The target is a bacterial PIN domain-containing protein: MRVVFDTTLLVAAARSIRGASYALLARLPDPAFQTVISVAVFTEYRAVLLRPENLRHRTAHEAEGFLDFLISTSQLQEVYFRWRPALPDPDDDLILELAVAARCRYIVTHNLRDFQGADQWGIATVTPGDFLKLIQKTT

The starting binder is a nanobody: DVQLVESGGGVVQPGGSLRLSCVASGYDSKLYKAGWYRQAPGKEREKVAHISVFDATDYADSAKGRFTISRDESKNTVYLQMNSLRPEDTAAYYCRAWDNSRRSFYWGQGTLVTVSS

Co-folded model of the target and the binder:
Amino acid sequence: MRVVFDTTLLVAAARSIRGASYALLARLPDPAFQTVISVAVFTEYRAVLLRPENLRHRTAHEAEGFLDFLISTSQLQEVYFRWRPALPDPDDDLILELAVAARCRYIVTHNLRDFQGADQWGIATVTPGDFLKLIQKTT
Amino acid sequence: DVQLVESGGGVVQPGGSLRLSCVASGYDSKLYKAGWYRQAPGKEREKVAHISVFDATDYADSAKGRFTISRDESKNTVYLQMNSLRPEDTAAYYCRAWDNSRRSFYWGQGTLVTVSS
């Protein structure tokens, strides 16, 4: 199944080894699910993970290494731009547009409220913890 | 091409220690997803330990508390510190790592560990 990881998942994993976000990234690559990325979403990932508060004890070079690994395990999806107006928060737009373009089954996020309405496109939103439980039951 | 070279195997008495090394070379030689596997004669190859991004570690039940996986990014090396070795730890030990550019896992050729009195 194809899924999109929201940026909040990556931030949570960078800040703590004790959660489902960390566990999901540690599983990559995993035959139970396929992460997808776009150029726009990856650009956001990079910008956020390179902030000092998210680097913690890591150097920028180490964070770039993780980002290269993430690309190497993900499917690159071209996102065709619709000429409709963008939503008020362009970061949430990027995640939803990718999920729609790639026909993803899930958006995995800590901020379920930010993606209310994704079900209109047949996309479920789940927390990292619930997604981890879901892939453990089906495999 | 990524090349993985294991070292540090040998013969040791029960209760002894060994430190295995896995050095990667080639394009994009970082070891972001790597692990140790072992295969005893007549058995299937099995996971011993993994280290992933953000230093996530995972151990087989047989290794917990005795073995420690670690990574030295500056040397592009992954280690397996094996303490309190037992005769059942006797096996060929293999390093496996993800190659970003090939988008696939690669194996080393293995190093032999023998634990005998």

The site is largely helical. It takes in the target's Ala13 and Ala14, the stretch from Tyr22 to Pro29, and another from Arg58 to Ser74, and all three CDRs reach it. Residues are numbered sequentially along each chain, with no antibody scheme. The structures, and every verdict on binding, come from computation rather than experiment. Each mutant is made from the current lead, initially the starting nanobody, and compared with it.

We begin in CDR2 with A56I. Ala56 rests against the target's Tyr22 and hydrogen-bonds to it through the main chain. This replacement is predicted to weaken binding greatly. The mutant has no reliable docked model, so I can only suspect that a branched side chain is too bulky here.

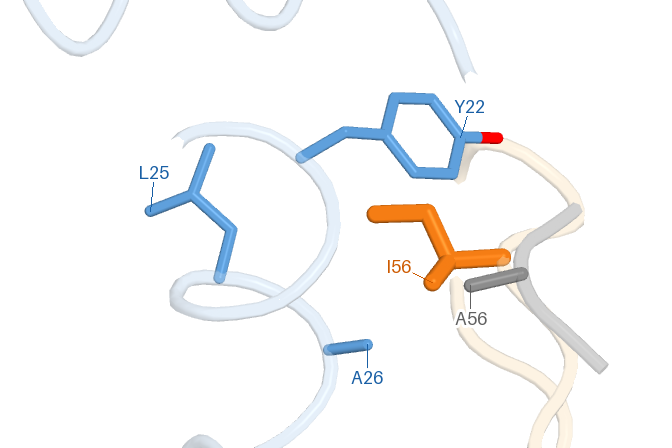
A56I beside target Tyr22, Leu25 and Ala26, with the old side chain in gray, the new one in orange and target residues in blue. The close-ups each come from a single predicted structure, whose polar contacts are dashed; some don't hold up in repeat predictions, and the text doesn't count them.

K33L alters a CDR1 lysine that lies against the target's Phe69 and hydrogen-bonds to the backbone of Ala26 and Leu28. Next to the current lead, this mutant is expected to bind far worse. Its placement is uncertain, but leucine has no amino group to offer backbone carbonyls, which is probably the cost.

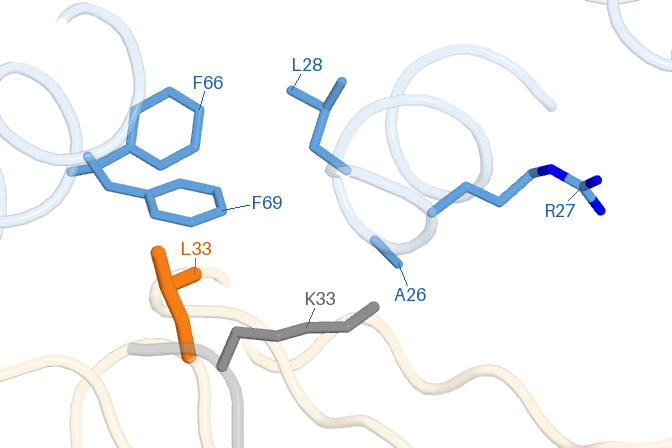
K33L with target Ala26, Leu28 and Phe69.

S52N changes a CDR2 serine that sits on the target's Ala26 and hydrogen-bonds to its backbone. The replacement confers diminished binding in the calculation. Asn52 only grazes target Tyr22 and Ala26, while the binder's Phe54 and Ala56 lose their main-chain bonds to Tyr22, and Phe54 leaves target Arg58. The longer side chain may unseat the loop.

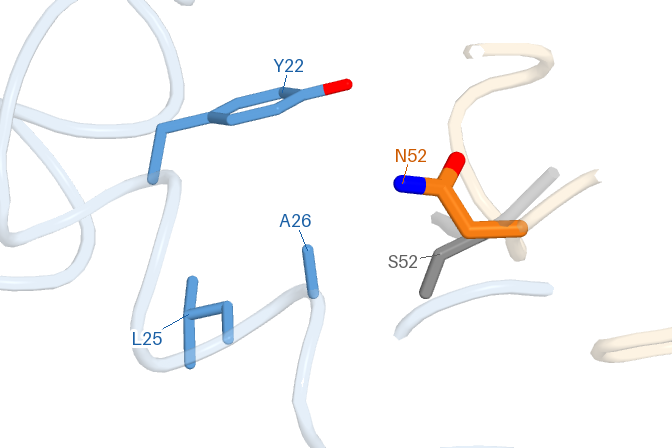
S52N near target Tyr22, Leu25 and Ala26.

In CDR3, N100L replaces an asparagine that touches and hydrogen-bonds to the target's Ser72. Predicted binding stays about where it was. Leucine gives up the hydrogen bond but lies against target Asp68, Phe69 and Ser72, so the added packing plausibly offsets the loss.

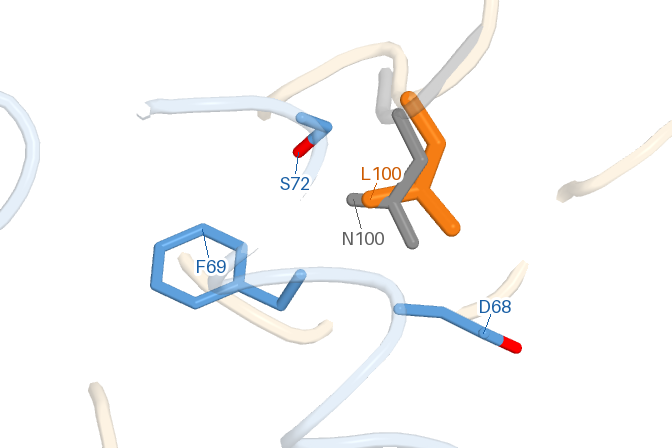
N100L with target Asp68, Phe69 and Ser72.

R103Y involves a CDR3 arginine that leans on the target's Ser72 and hydrogen-bonds to the backbone of Ile71, Ser72 and Ser74. The mutant is modelled to bind much less well than the current lead, and yields no trustworthy complex. Exposed carbonyls at a helix end suit a positive guanidinium group, which tyrosine presumably cannot imitate.

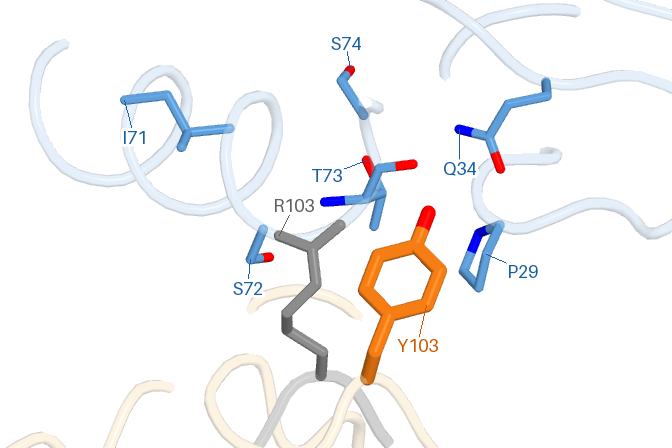
R103Y, overlaid on the earlier design's pose, near target Ile71, Ser72, Thr73 and Ser74.

D55N removes the charge from a CDR2 aspartate that only brushes the target's Tyr22. Judged against the current lead, it lowers predicted binding. Asn55 makes the same glancing contact, so the contacts do not explain the result.

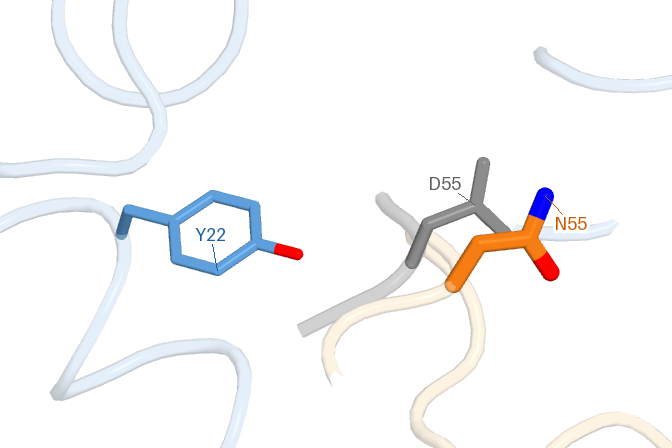
D55N beside target Tyr22.

R103H puts histidine in place of the arginine that bonds to the backbone of target Ile71, Ser72 and Ser74. This is computed to weaken binding sharply, again without a dependable pose. Histidine is shorter and mostly neutral. Taken with tyrosine, it suggests that a polar ring cannot supply arginine's combination of reach, charge and hydrogen-bond donors.

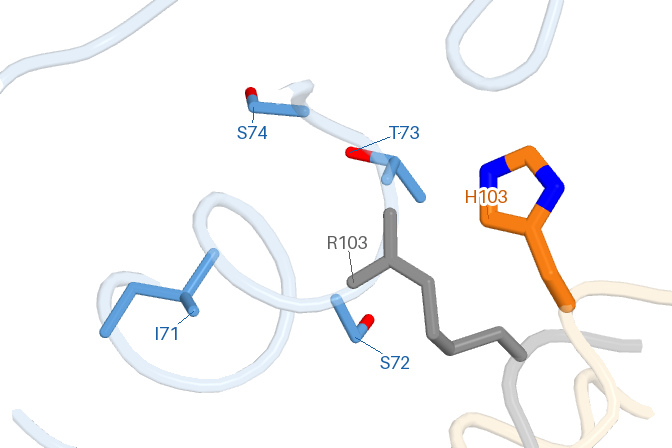
R103H, overlaid on the earlier design's pose, with target Ile71, Ser72, Thr73 and Ser74.

N100S shortens the asparagine that packs against and bonds to the target's Ser72. This mutant is predicted to bind far better and becomes the current lead. Serine keeps the hydrogen bond, and the interface shifts elsewhere: the binder's Lys30 forms a salt bridge with target Asp68, and its Tyr32 reaches target Phe66. The main-chain bond to target Tyr22 now comes from Val53 rather than Phe54 and Ala56, and binder Ser52 stops packing on target Ala26. Since leucine, about asparagine's size, made little difference, I suspect the smaller side chain lets the nanobody settle more favorably.

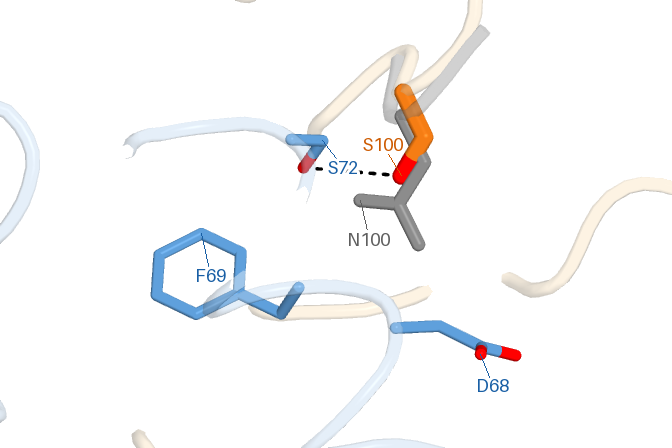
N100S with target Asp68, Phe69 and Ser72.

V53P, made on this Ser100 background, alters a CDR2 valine that bonds to the target's Tyr22 through its main chain and nestles among Tyr22, Leu25, Ala26, Phe66 and Phe69. The replacement confers poorer computed binding. Proline retains the bond and both phenylalanines but gives up the remaining packing, and the binder's Lys33 loses its bond to target Leu28. The rigid ring probably fills this hydrophobic patch less well.

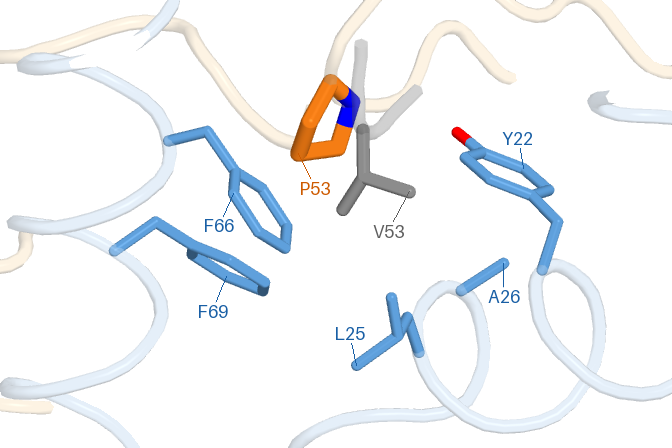
V53P among target Tyr22, Leu25, Ala26, Phe66 and Phe69.

Y32L exchanges a CDR1 tyrosine lying across the target's Gly65, Phe66 and Phe69. It is expected to weaken binding substantially. Leucine reaches only Phe69, and the salt bridge from binder Lys30 to target Asp68 disappears. Glycine leaves a flat spot on a helix, which an aromatic ring likely covers better.

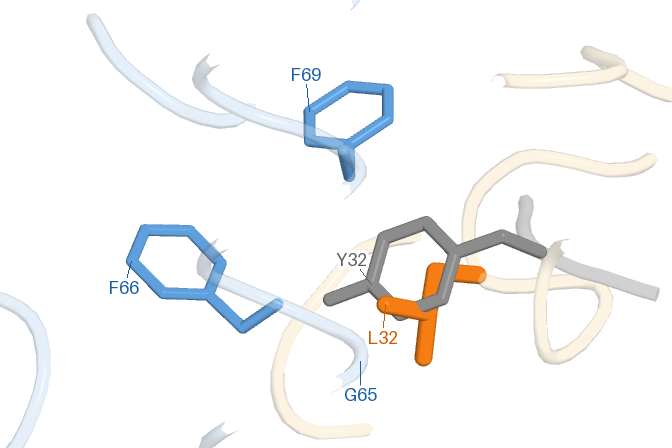
Y32L against target Gly65, Phe66 and Phe69.

F54W enlarges the CDR2 phenylalanine lodged among the target's Ala13, Ala14, Tyr22, Leu25, Arg58 and Phe66. Beside the current lead, the mutant is predicted to bind far worse. Tryptophan keeps these neighbors except Leu25, but the binder's Val53 comes away from target Leu25 and Ala26. The pocket seems unable to take a larger ring without displacing the loop.

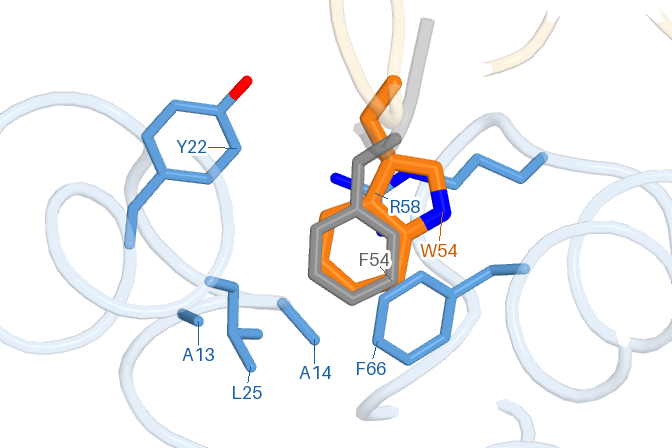
F54W among target Ala13, Ala14, Tyr22, Leu25, Arg58 and Phe66.

K30R swaps the CDR1 lysine that pairs with the target's Asp68. The replacement confers improved binding in the model and is carried forward with Ser100. Arginine preserves the salt bridge and also packs against Asp68, so its broad, flat guanidinium probably makes a snugger partner for the carboxylate.

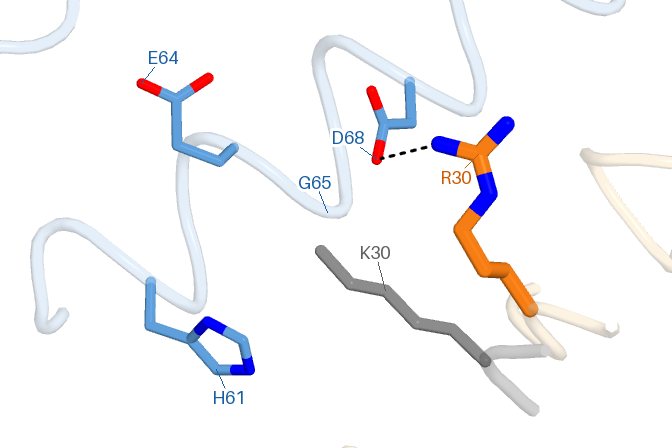
K30R with target His61, Glu64, Gly65 and Asp68.

F54Y adds a hydroxyl to the ring that, in the current lead, contacts the target's Ala13, Ala14, Tyr22, Arg58 and Phe66. Predicted binding falls steeply. Tyrosine leaves Ala13 and Tyr22 and picks up target Glu62 and Ala63, while the binder's Tyr32 loses target Phe66. As with tryptophan, a bigger, more polar ring appears to fit this mostly nonpolar pocket poorly.

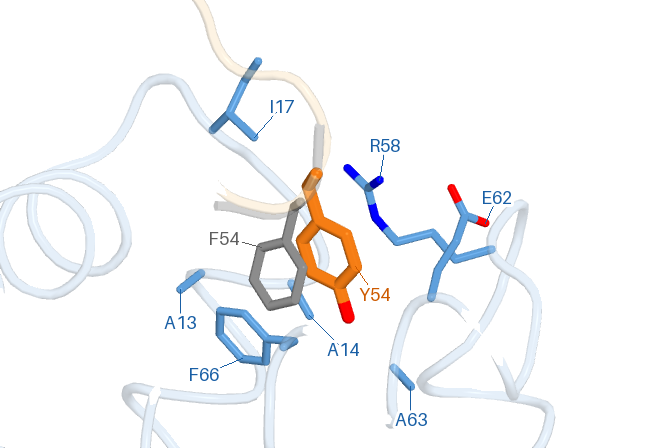
F54Y near target Ala13, Ala14, Arg58, Glu62, Ala63 and Phe66.

A56I returns in the new background, where Ala56 touches the target's Ile17. The mutant is computed to bind much worse than the current lead. Isoleucine lies on target Tyr22 and Ala26 instead, and the binder's Val53 loses its bond to Tyr22. Even binder Arg30 and Tyr32 lose packing, suggesting that the extra bulk shifts the whole nanobody.

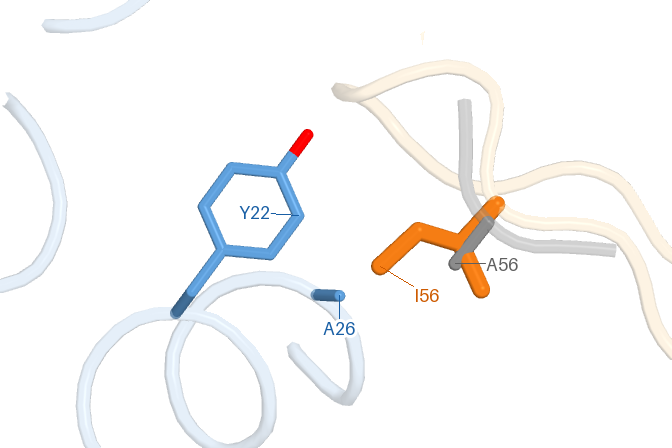
A56I beside target Tyr22 and Ala26, with the old binder overlaid on the new pose.

A56V makes a smaller addition to the same alanine next to target Ile17. It too is predicted to weaken binding greatly. Valine keeps Ile17 and adds target Tyr22, yet the binder's Val53, Arg30 and Tyr32 suffer the same losses as with isoleucine. Apparently even this much branching is too much.

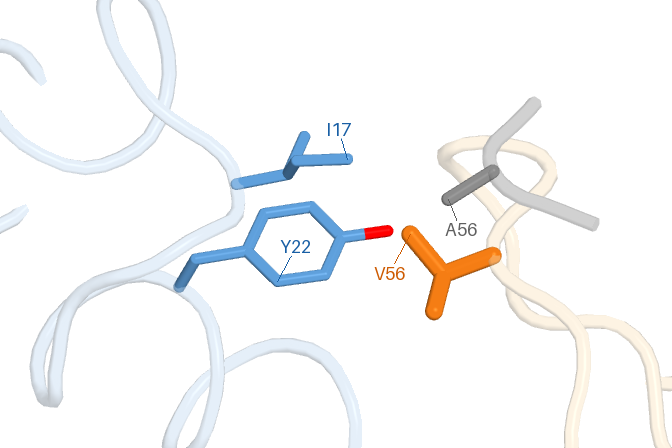
A56V with target Ile17 and Tyr22.

The best design overall carries N100S and K30R. It has a confidently modelled interface and is predicted to bind far better than the start: DVQLVESGGGVVQPGGSLRLSCVASGYDSRLYKAGWYRQAPGKEREKVAHISVFDATDYADSAKGRFTISRDESKNTVYLQMNSLRPEDTAAYYCRAWDSSRRSFYWGQGTLVTVSS

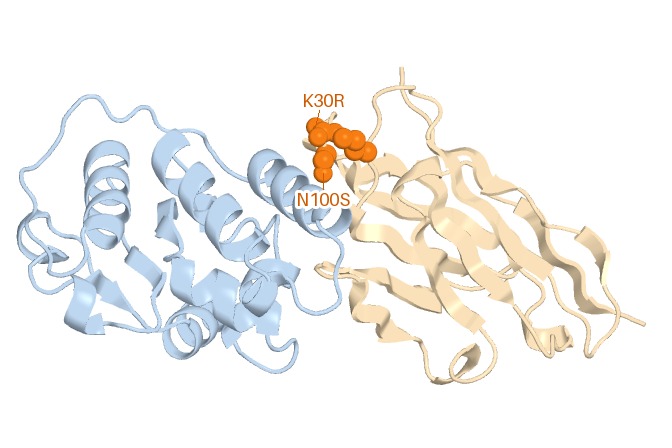
The final complex, with the target in pale blue, the binder in pale orange and the side chains that differ from the start as orange spheres.

The predictions favor a binder that covers the target's hydrophobic patch around Tyr22, Phe66 and Phe69 with closely sized side chains: tyrosine at 32, valine at 53 and phenylalanine at 54. The binder's Trp98 and Phe105 extend this cover to target Pro29, though neither was varied. Around the patch, the models prefer long, positive side chains: Lys33 and Arg103 for the target's backbone carbonyls, and Arg30 for its Asp68.

Small residues fare best at binder positions 52, 56 and 100, even though Ser100 is not itself among the final model's contacts. Aspartate is preferred to asparagine at 55, despite lying near target Glu62. The changes to avoid, on these predictions, are added bulk at 52, 54 or 56, proline at 53, leucine at 32 or 33, and a ring in place of Arg103.